Biochemist: The target is a putative ArsR family transcriptional regulator from Ignavibacteria: MDKLIEKFKALSDETRLRILNLFLKSGKNLCVCELMDALQLPQYAISKALTILKSADFFTTEKEGTWVYYKLKKESQENKNILSFIKNNLSSTILDQDEERLNKRLMLREKDKCVVGIIPEEDLLKLIKEKIED

The starting design is a 93-residue minibinder: NEEEEEEEREEAEEKLEKLINYLRENGRDDLAEVAEKILEAGVLRPLFFDEDDEGITIAVQLKDGSVVWYDSFEGNLGLVDNLTEEEIEELRQ

Computed backbone of the complex, before any changes:
Amino acid sequence: MDKLIEKFKALSDETRLRILNLFLKSGKNLCVCELMDALQLPQYAISKALTILKSADFFTTEKEGTWVYYKLKKESQENKNILSFIKNNLSSTILDQDEERLNKRLMLREKDKCVVGIIPEEDLLKLIKEKIED
Amino acid sequence: NEEEEEEEREEAEEKLEKLINYLRENGRDDLAEVAEKILEAGVLRPLFFDEDDEGITIAVQLKDGSVVWYDSFEGNLGLVDNLTEEEIEELRQ
């Protein structure tokens, strides 16, 4: 019972639901910098949200070089049921905007790997614009 | 009250000392020295703390109202100022 209560408490937050939506819709393992750009939130806010979700057993991490990828834990039936409910019932304009920004941010990957970290928003927009125009 | 404020300050000091030990054990003496100076300058209260076998995530408010923050997965020690009361409350657990 306590573990399930902890999971529902972890899900009871706009930022954490926005994060989960990006993993569910993209189907990818994601880095903190990508979530920062997609949600337009500072690193500390993303880090806290991911820590809470990881403590609730929704995420594991995989380190590859200097990059840390977060991965949804989908193996338990409890997580499958919860994540399926969220995926099928969560919809809003805010989430669509997050997804659009994530899709643009993912264009900066090379061979589907993170290679661009945290940069000022002005430089990020410039990089994305250059990628789109080329 | 004053007793609760002192308890929070002592907790913040304890959490920051854990961070300092973590940074030295992981070869980041450069960041540990910065954190020690922050501890000496004075802390107000903890905002967020999580520690597991993979790492540490911490946010501590300083006496001047700014926030020191560290996420071991990203490996950067940050100082954030000009946070609103609402933003501070969102960081607290």

Where is the site?

Structural biologist: It spans the target's helical residues V32, Q43, Y44, S47, K48, T51, I52, K54 and S55, and its strand residues T61, K63, V68 and Y70. All structures and outcomes here are predictions, with no binding measurements behind them. Each round edits the incumbent, the best design so far.

Biochemist: Round one changes the binder's E to I at position 74 and L to M at position 83. What happens?

Structural biologist: Computed binding is about level, so the starting design stays. Both are loop positions. I74 keeps the glutamate's contact with target V32 and adds target Q43, while M83 lies against target Y44 as the leucine does. The pose shifts without a net gain.

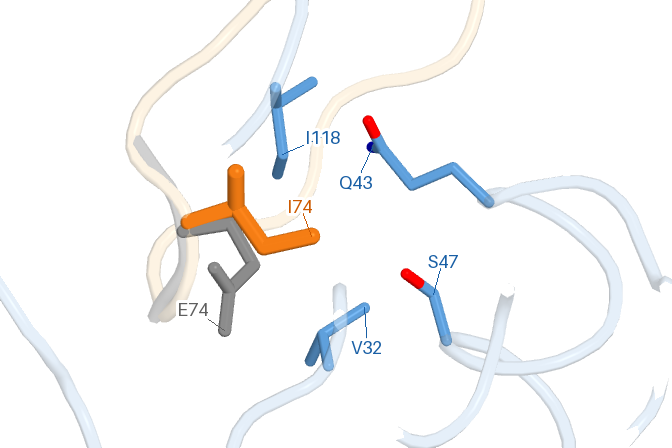
E to I at position 74 near target V32, Q43 and S47, with the old side chain gray, the new one orange and target residues blue. Here and below, any dashes link polar atoms that lie close in one sampled model; some don't hold up in repeat predictions, and the text doesn't count them.

Biochemist: And Q to N at position 93?

Structural biologist: It ties the incumbent and is not kept. The terminal glutamine only grazes target K48 and I52, and the shorter asparagine grazes just the lysine. Elsewhere, binder D52 loses its salt bridge to target K54, at no evident cost.

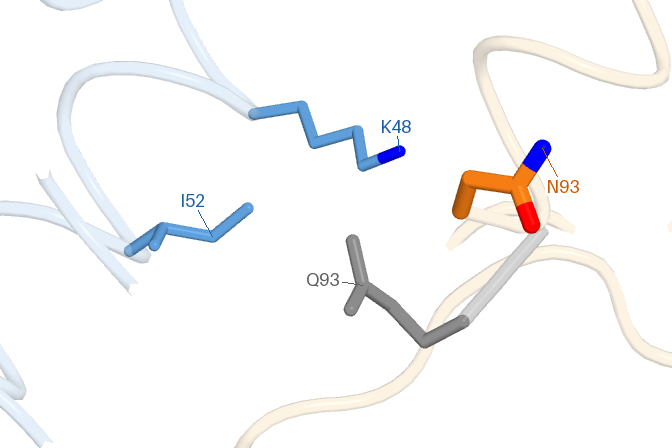
Q to N at position 93, with target K48 and I52.

Biochemist: What about E to D at position 90?

Structural biologist: The modelled interface holds steady, and E90 stays. Either residue, in the binder's third helix, makes a backbone hydrogen bond with target K48, which may explain why side-chain length matters little.

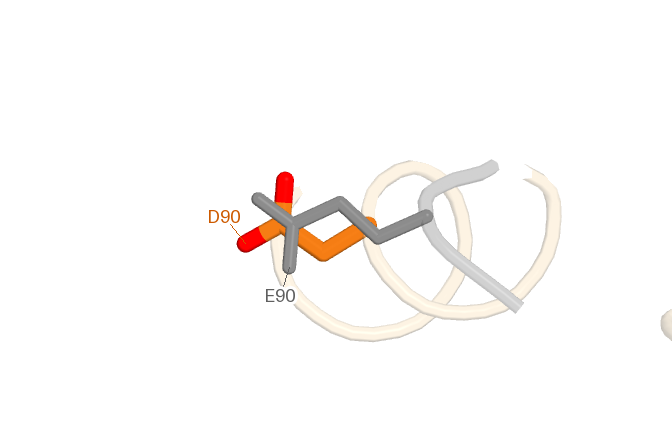
E to D at position 90, with no target residue near enough to show.

Biochemist: Round four is W to Y at position 69.

Structural biologist: Computed binding hardly moves, so tryptophan remains. From the third strand, W69 rests against target Y44 and S47. Tyrosine meets target Q43 and Y44 instead, and binder N76 gains a hydrogen bond to that glutamine. Either aromatic ring seems able to cover this patch.

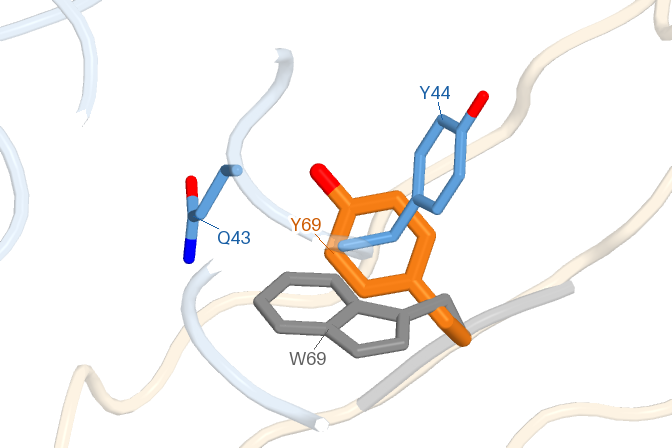
W to Y at position 69, beside target Q43 and Y44.

Biochemist: How about F to V at position 48, D to L at position 52 and E to S at position 90?

Structural biologist: The set underperforms badly in silico. In the incumbent, F48 on the first strand covers target K48, T51 and I52, loop residue D52 pairs with target K54, and E90 has its backbone bond to target K48. The variant cannot be placed reliably, so its contacts are unknown. Losing a broad ring and a complementary charge could both hurt, but no edit is isolated.

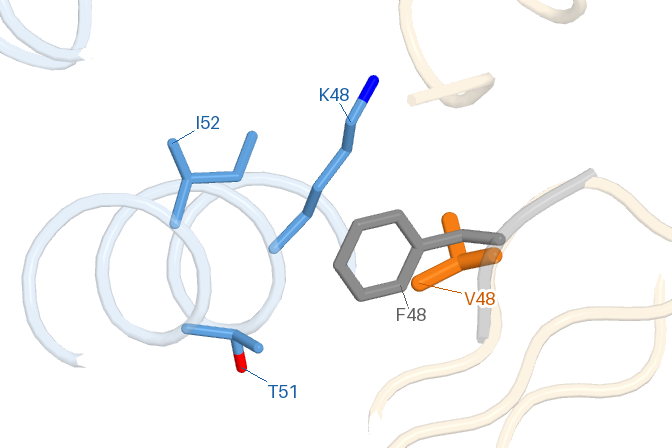
F to V at binder position 48, with target K48, T51 and I52.

Biochemist: Next are L to Y at position 83 and R to Q at position 92.

Structural biologist: Computed binding goes down sharply. Binder L83 normally sits against target Y44, while R92 in the third helix only brushes target K48. No dependable pose emerges for the variant. Tyrosine may be too bulky where leucine and flexible methionine fit, though the other edit could contribute.

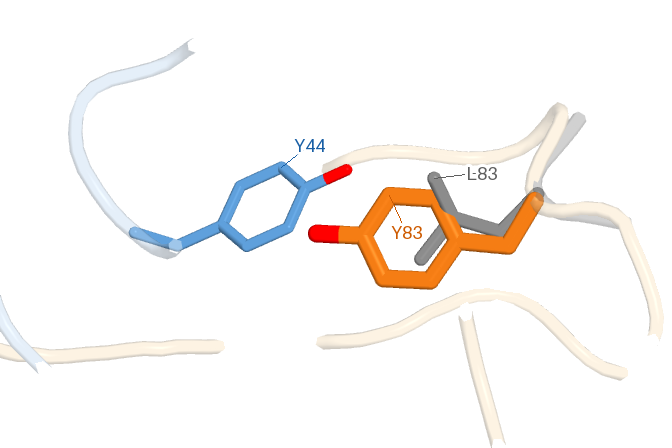
L to Y at position 83, beside target Y44.

Biochemist: Round seven combines F to V at position 48, E to Y at position 54 and L to N at position 91.

Structural biologist: The modelled interface deteriorates severely, leaving no trustworthy new contacts. Besides the F48 ring, the binder gives up a loop salt bridge to target K54 and a third-helix leucine that touches target Y44 and makes a backbone bond to target K48. The combined loss of nonpolar surface and charge is a plausible cause.

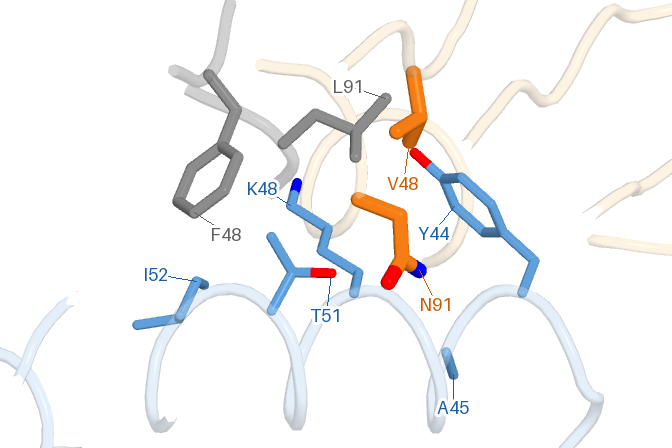
L to N at position 91 and F to V at position 48, with target Y44, K48, T51 and I52.

Biochemist: What does D to L at position 71 do?

Structural biologist: It is computed to be unfavorable. D71, on the third strand, nestles against target S47 and hydrogen-bonds to it. Leucine's side chain cannot accept that bond, which probably explains the decline, although the variant's placement is uncertain.

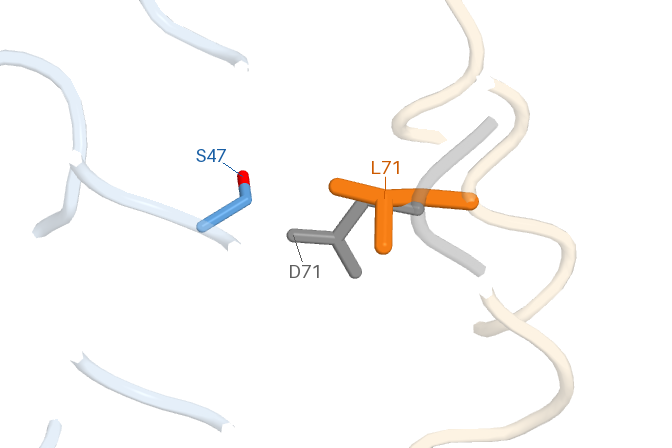
D to L at position 71, beside target S47.

Biochemist: And T to V at position 57?

Structural biologist: This outperforms the starting design in silico and becomes the incumbent. The second-strand threonine hydrogen-bonds to target T51, whereas valine, similar in shape with a methyl replacing the hydroxyl, packs against it. Binder W69 also loses contact with target S47. Since binder F48 already lies over target T51, a nonpolar neighbor may suit that spot better than a hydroxyl that must shed water.

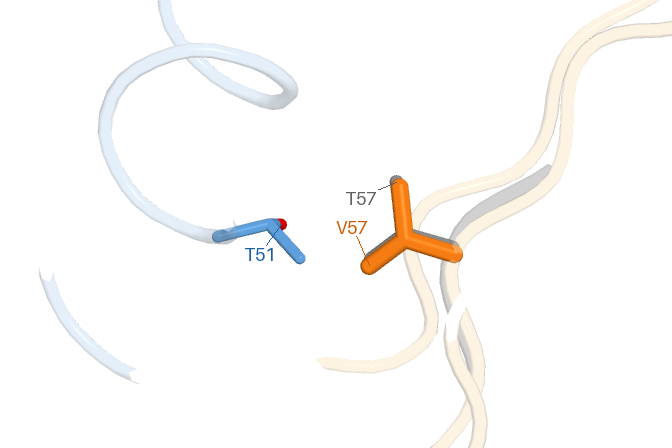
T to V at position 57, beside target T51.

Biochemist: With V57 in place, round ten pairs D to L at position 71 with V to N at position 80.

Structural biologist: Computed binding goes down steeply, and the pose is unresolved. The side-chain bond to target S47 is again removed, and V80, which meets target Y44 from the fourth strand, turns polar. The drop exceeds that for leucine alone, suggesting V80 matters, though the incumbent also differs.

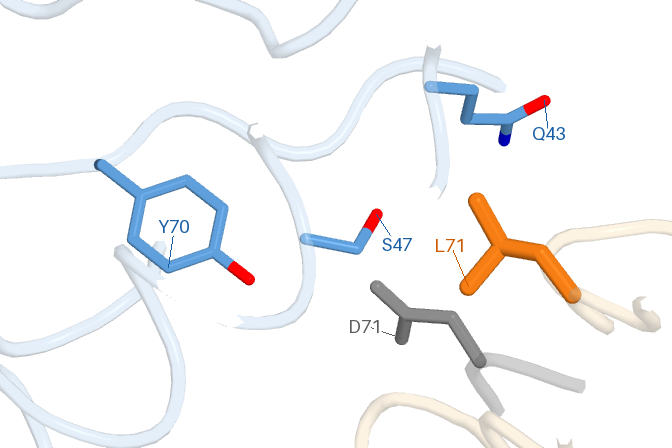
D to L at position 71, with target Q43, S47 and Y70.

Biochemist: What about E to I at position 87 and Q to I at position 93?

Structural biologist: The pair underperforms in silico. Binder E87, in the third helix, only skims target Y44, and Q93 skims target K48. With no reliable model of the new complex, such faint contacts don't explain the loss.

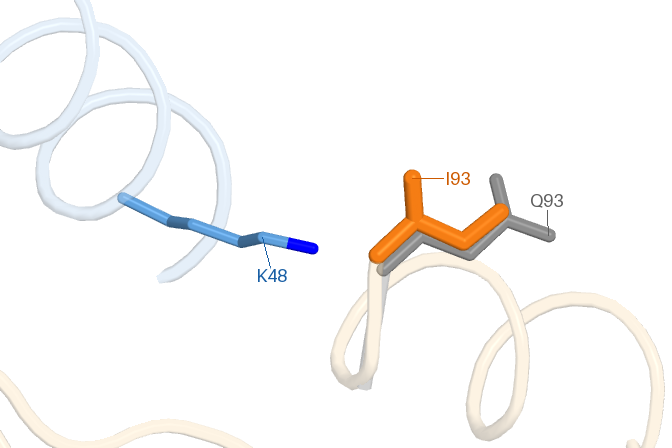
Q to I at position 93, near target K48.

Biochemist: Then E to D at position 74 with L to Q at position 83?

Structural biologist: That is computed to be strongly unfavorable, and no clear binding arrangement results. One edit shortens the side chain touching target V32, and the other puts a polar amide where leucine meets target Y44. Either could weaken the packing.

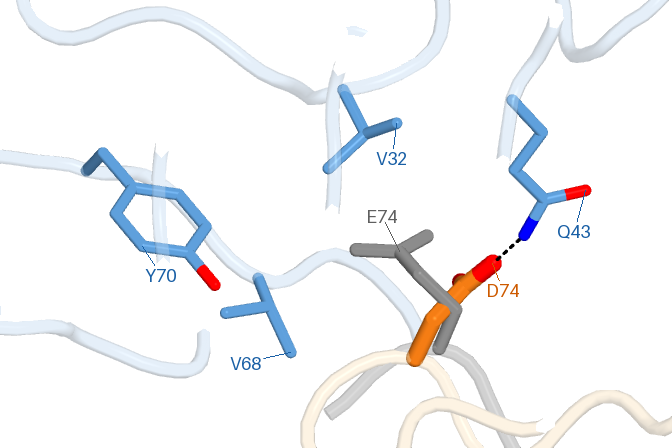
E to D at position 74, with target V32, Q43, V68 and Y70.

Biochemist: Round thirteen has D to N at position 50, E to D at position 54 and Q to N at position 93.

Structural biologist: The modelled interface is no better or worse, so none is kept. On the first strand, N50 preserves the aspartate's packing with target T51 and hydrogen bond to target S55. Binder D54 retains the salt bridge to target K54 and adds packing there, while position 93 still grazes target K48.

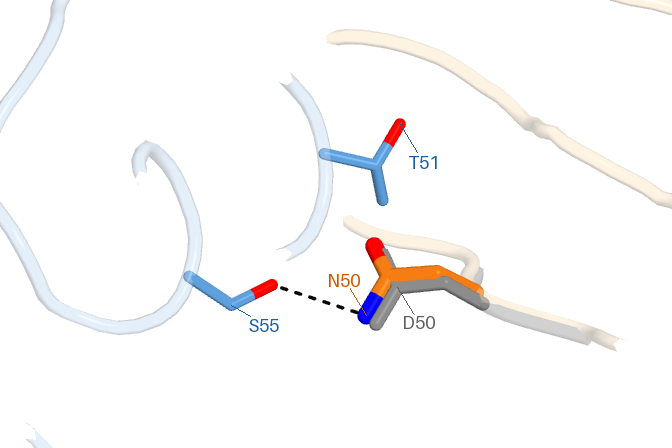
D to N at position 50, with target T51 and S55.

Biochemist: And F to L at position 73 with Q to N at position 93?

Structural biologist: Computed binding goes up, and both edits enter the incumbent. Loop residue F73 presses on target K54 and T61, whereas leucine lightly touches those two plus target V68 and Y70. N93 adds a faint contact with target I52. Asparagine alone is neutral in round two, which points toward the leucine, but its lighter contacts offer no obvious explanation.

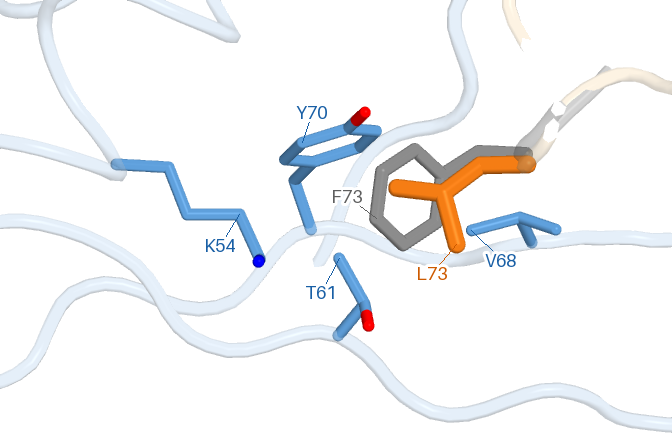
F to L at position 73, among target K54, T61, V68 and Y70.

Biochemist: What of D to N at position 64?

Structural biologist: It matches the incumbent in silico and is left out. Neither residue at this loop position keeps a consistent contact with the target, so the charge seems unimportant for the interface.

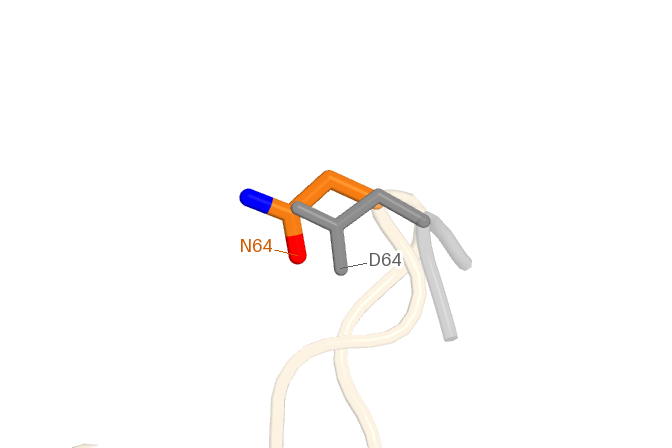
D to N at position 64, with no target residue within drawing range.

Biochemist: Round sixteen brings W to F at position 69, E to W at position 74 and L to A at position 91.

Structural biologist: The modelled interface deteriorates greatly, with no credible pose. In the incumbent, W69 lies against target Q43 and Y44, and L91 also meets that tyrosine. Shrinking both may leave it poorly covered, while tryptophan could crowd the area around target V32. These effects can't be separated.

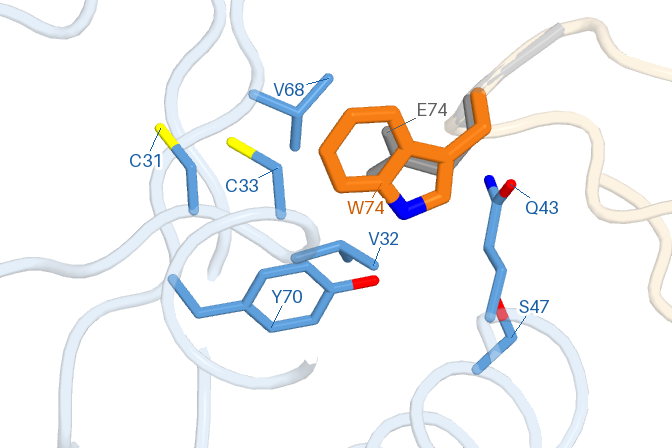
E to W at position 74, with target residues including V32, Q43, V68 and Y70.

Biochemist: What do D to N at position 50 and E to D at position 54 do on this incumbent?

Structural biologist: The modelled interface improves, and both are carried forward. N50 still touches target T51 and bonds to target S55, and binder D54 still pairs with target K54, so the contacts don't explain the gain. This design differs from the neutral round thirteen variant only by L73, which supports that leucine's value and suggests the pair depends on its surroundings.

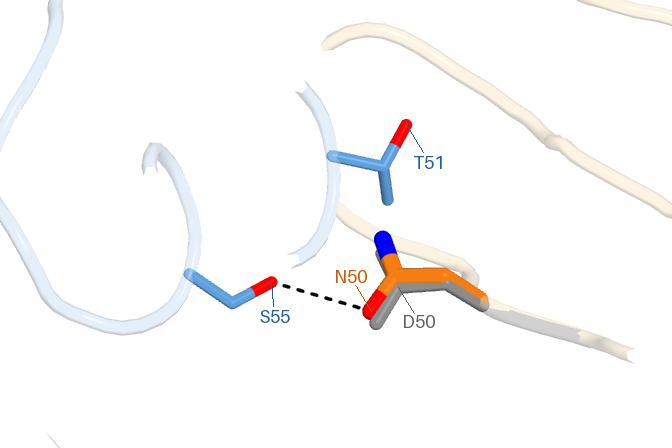
D to N at position 50, beside target T51 and S55.

Biochemist: How about A to I at position 59, S to A at position 72 and E to Q at position 74?

Structural biologist: Together they are computed to be favorable, and all are kept. On the second strand, A59 has no lasting target contact, but isoleucine reaches target K48, plausibly along the lysine's hydrocarbon stem. Loop position 72 makes no steady contact either way, and Q74 keeps touching target V32 without the charge. The added packing is an appealing explanation, but the credit belongs to the set.

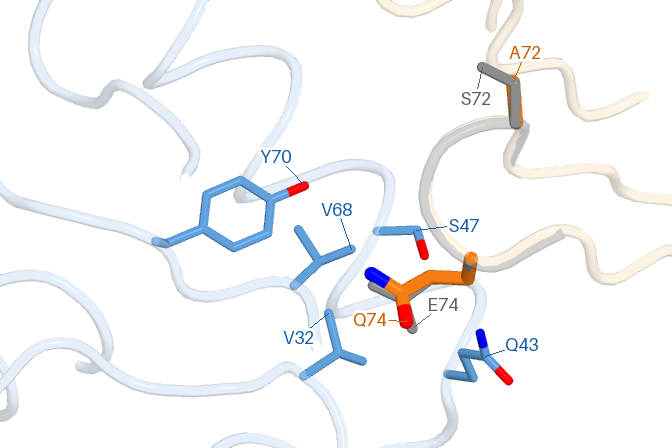
E to Q at position 74 and S to A at position 72, with target V32, Q43, S47, V68 and Y70.

Biochemist: Which design is best overall?

Structural biologist: That one, which far outperforms the start in silico. It carries N50, D54, V57, I59, A72, L73, Q74 and N93, and its interface is predicted with confidence.

Its sequence is: NEEEEEEEREEAEEKLEKLINYLRENGRDDLAEVAEKILEAGVLRPLFFNEDDDGIVIIVQLKDGSVVWYDALQGNLGLVDNLTEEEIEELRN

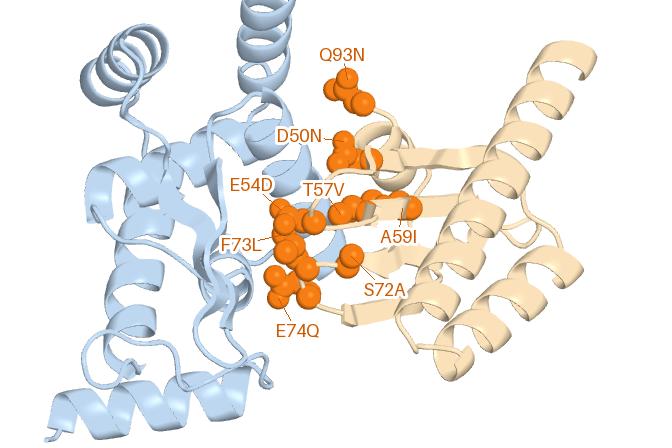
The whole final complex, with the target pale blue, the binder pale orange and side chains that differ from the start as orange spheres.

Biochemist: So what does this target want from a binder?

Structural biologist: The predictions favor nonpolar cover over the target's helical face. Binder W69, V80, L83 and L91 gather around target Y44, with tyrosine tolerated at 69 and methionine at 83. Binder F48 spans target K48, T51 and I52, supported by V57 on the threonine and I59 on the lysine. Binder positions 90 and 91 add backbone hydrogen bonds to that same lysine.

Around this core, they favor matched polar partners: binder D71 for target S47, N76 for target Q43, N50 for target S55, and the acidic D52 and D54 for target K54. Leucine is preferred to phenylalanine at binder position 73, and a medium-sized side chain such as glutamine suits 74, beside target V32.

They disfavor leucine in place of D71. They also argue against shrinking binder F48 or L91, or putting polar side chains at 80, 83 or 91, although those warnings rest on combined edits.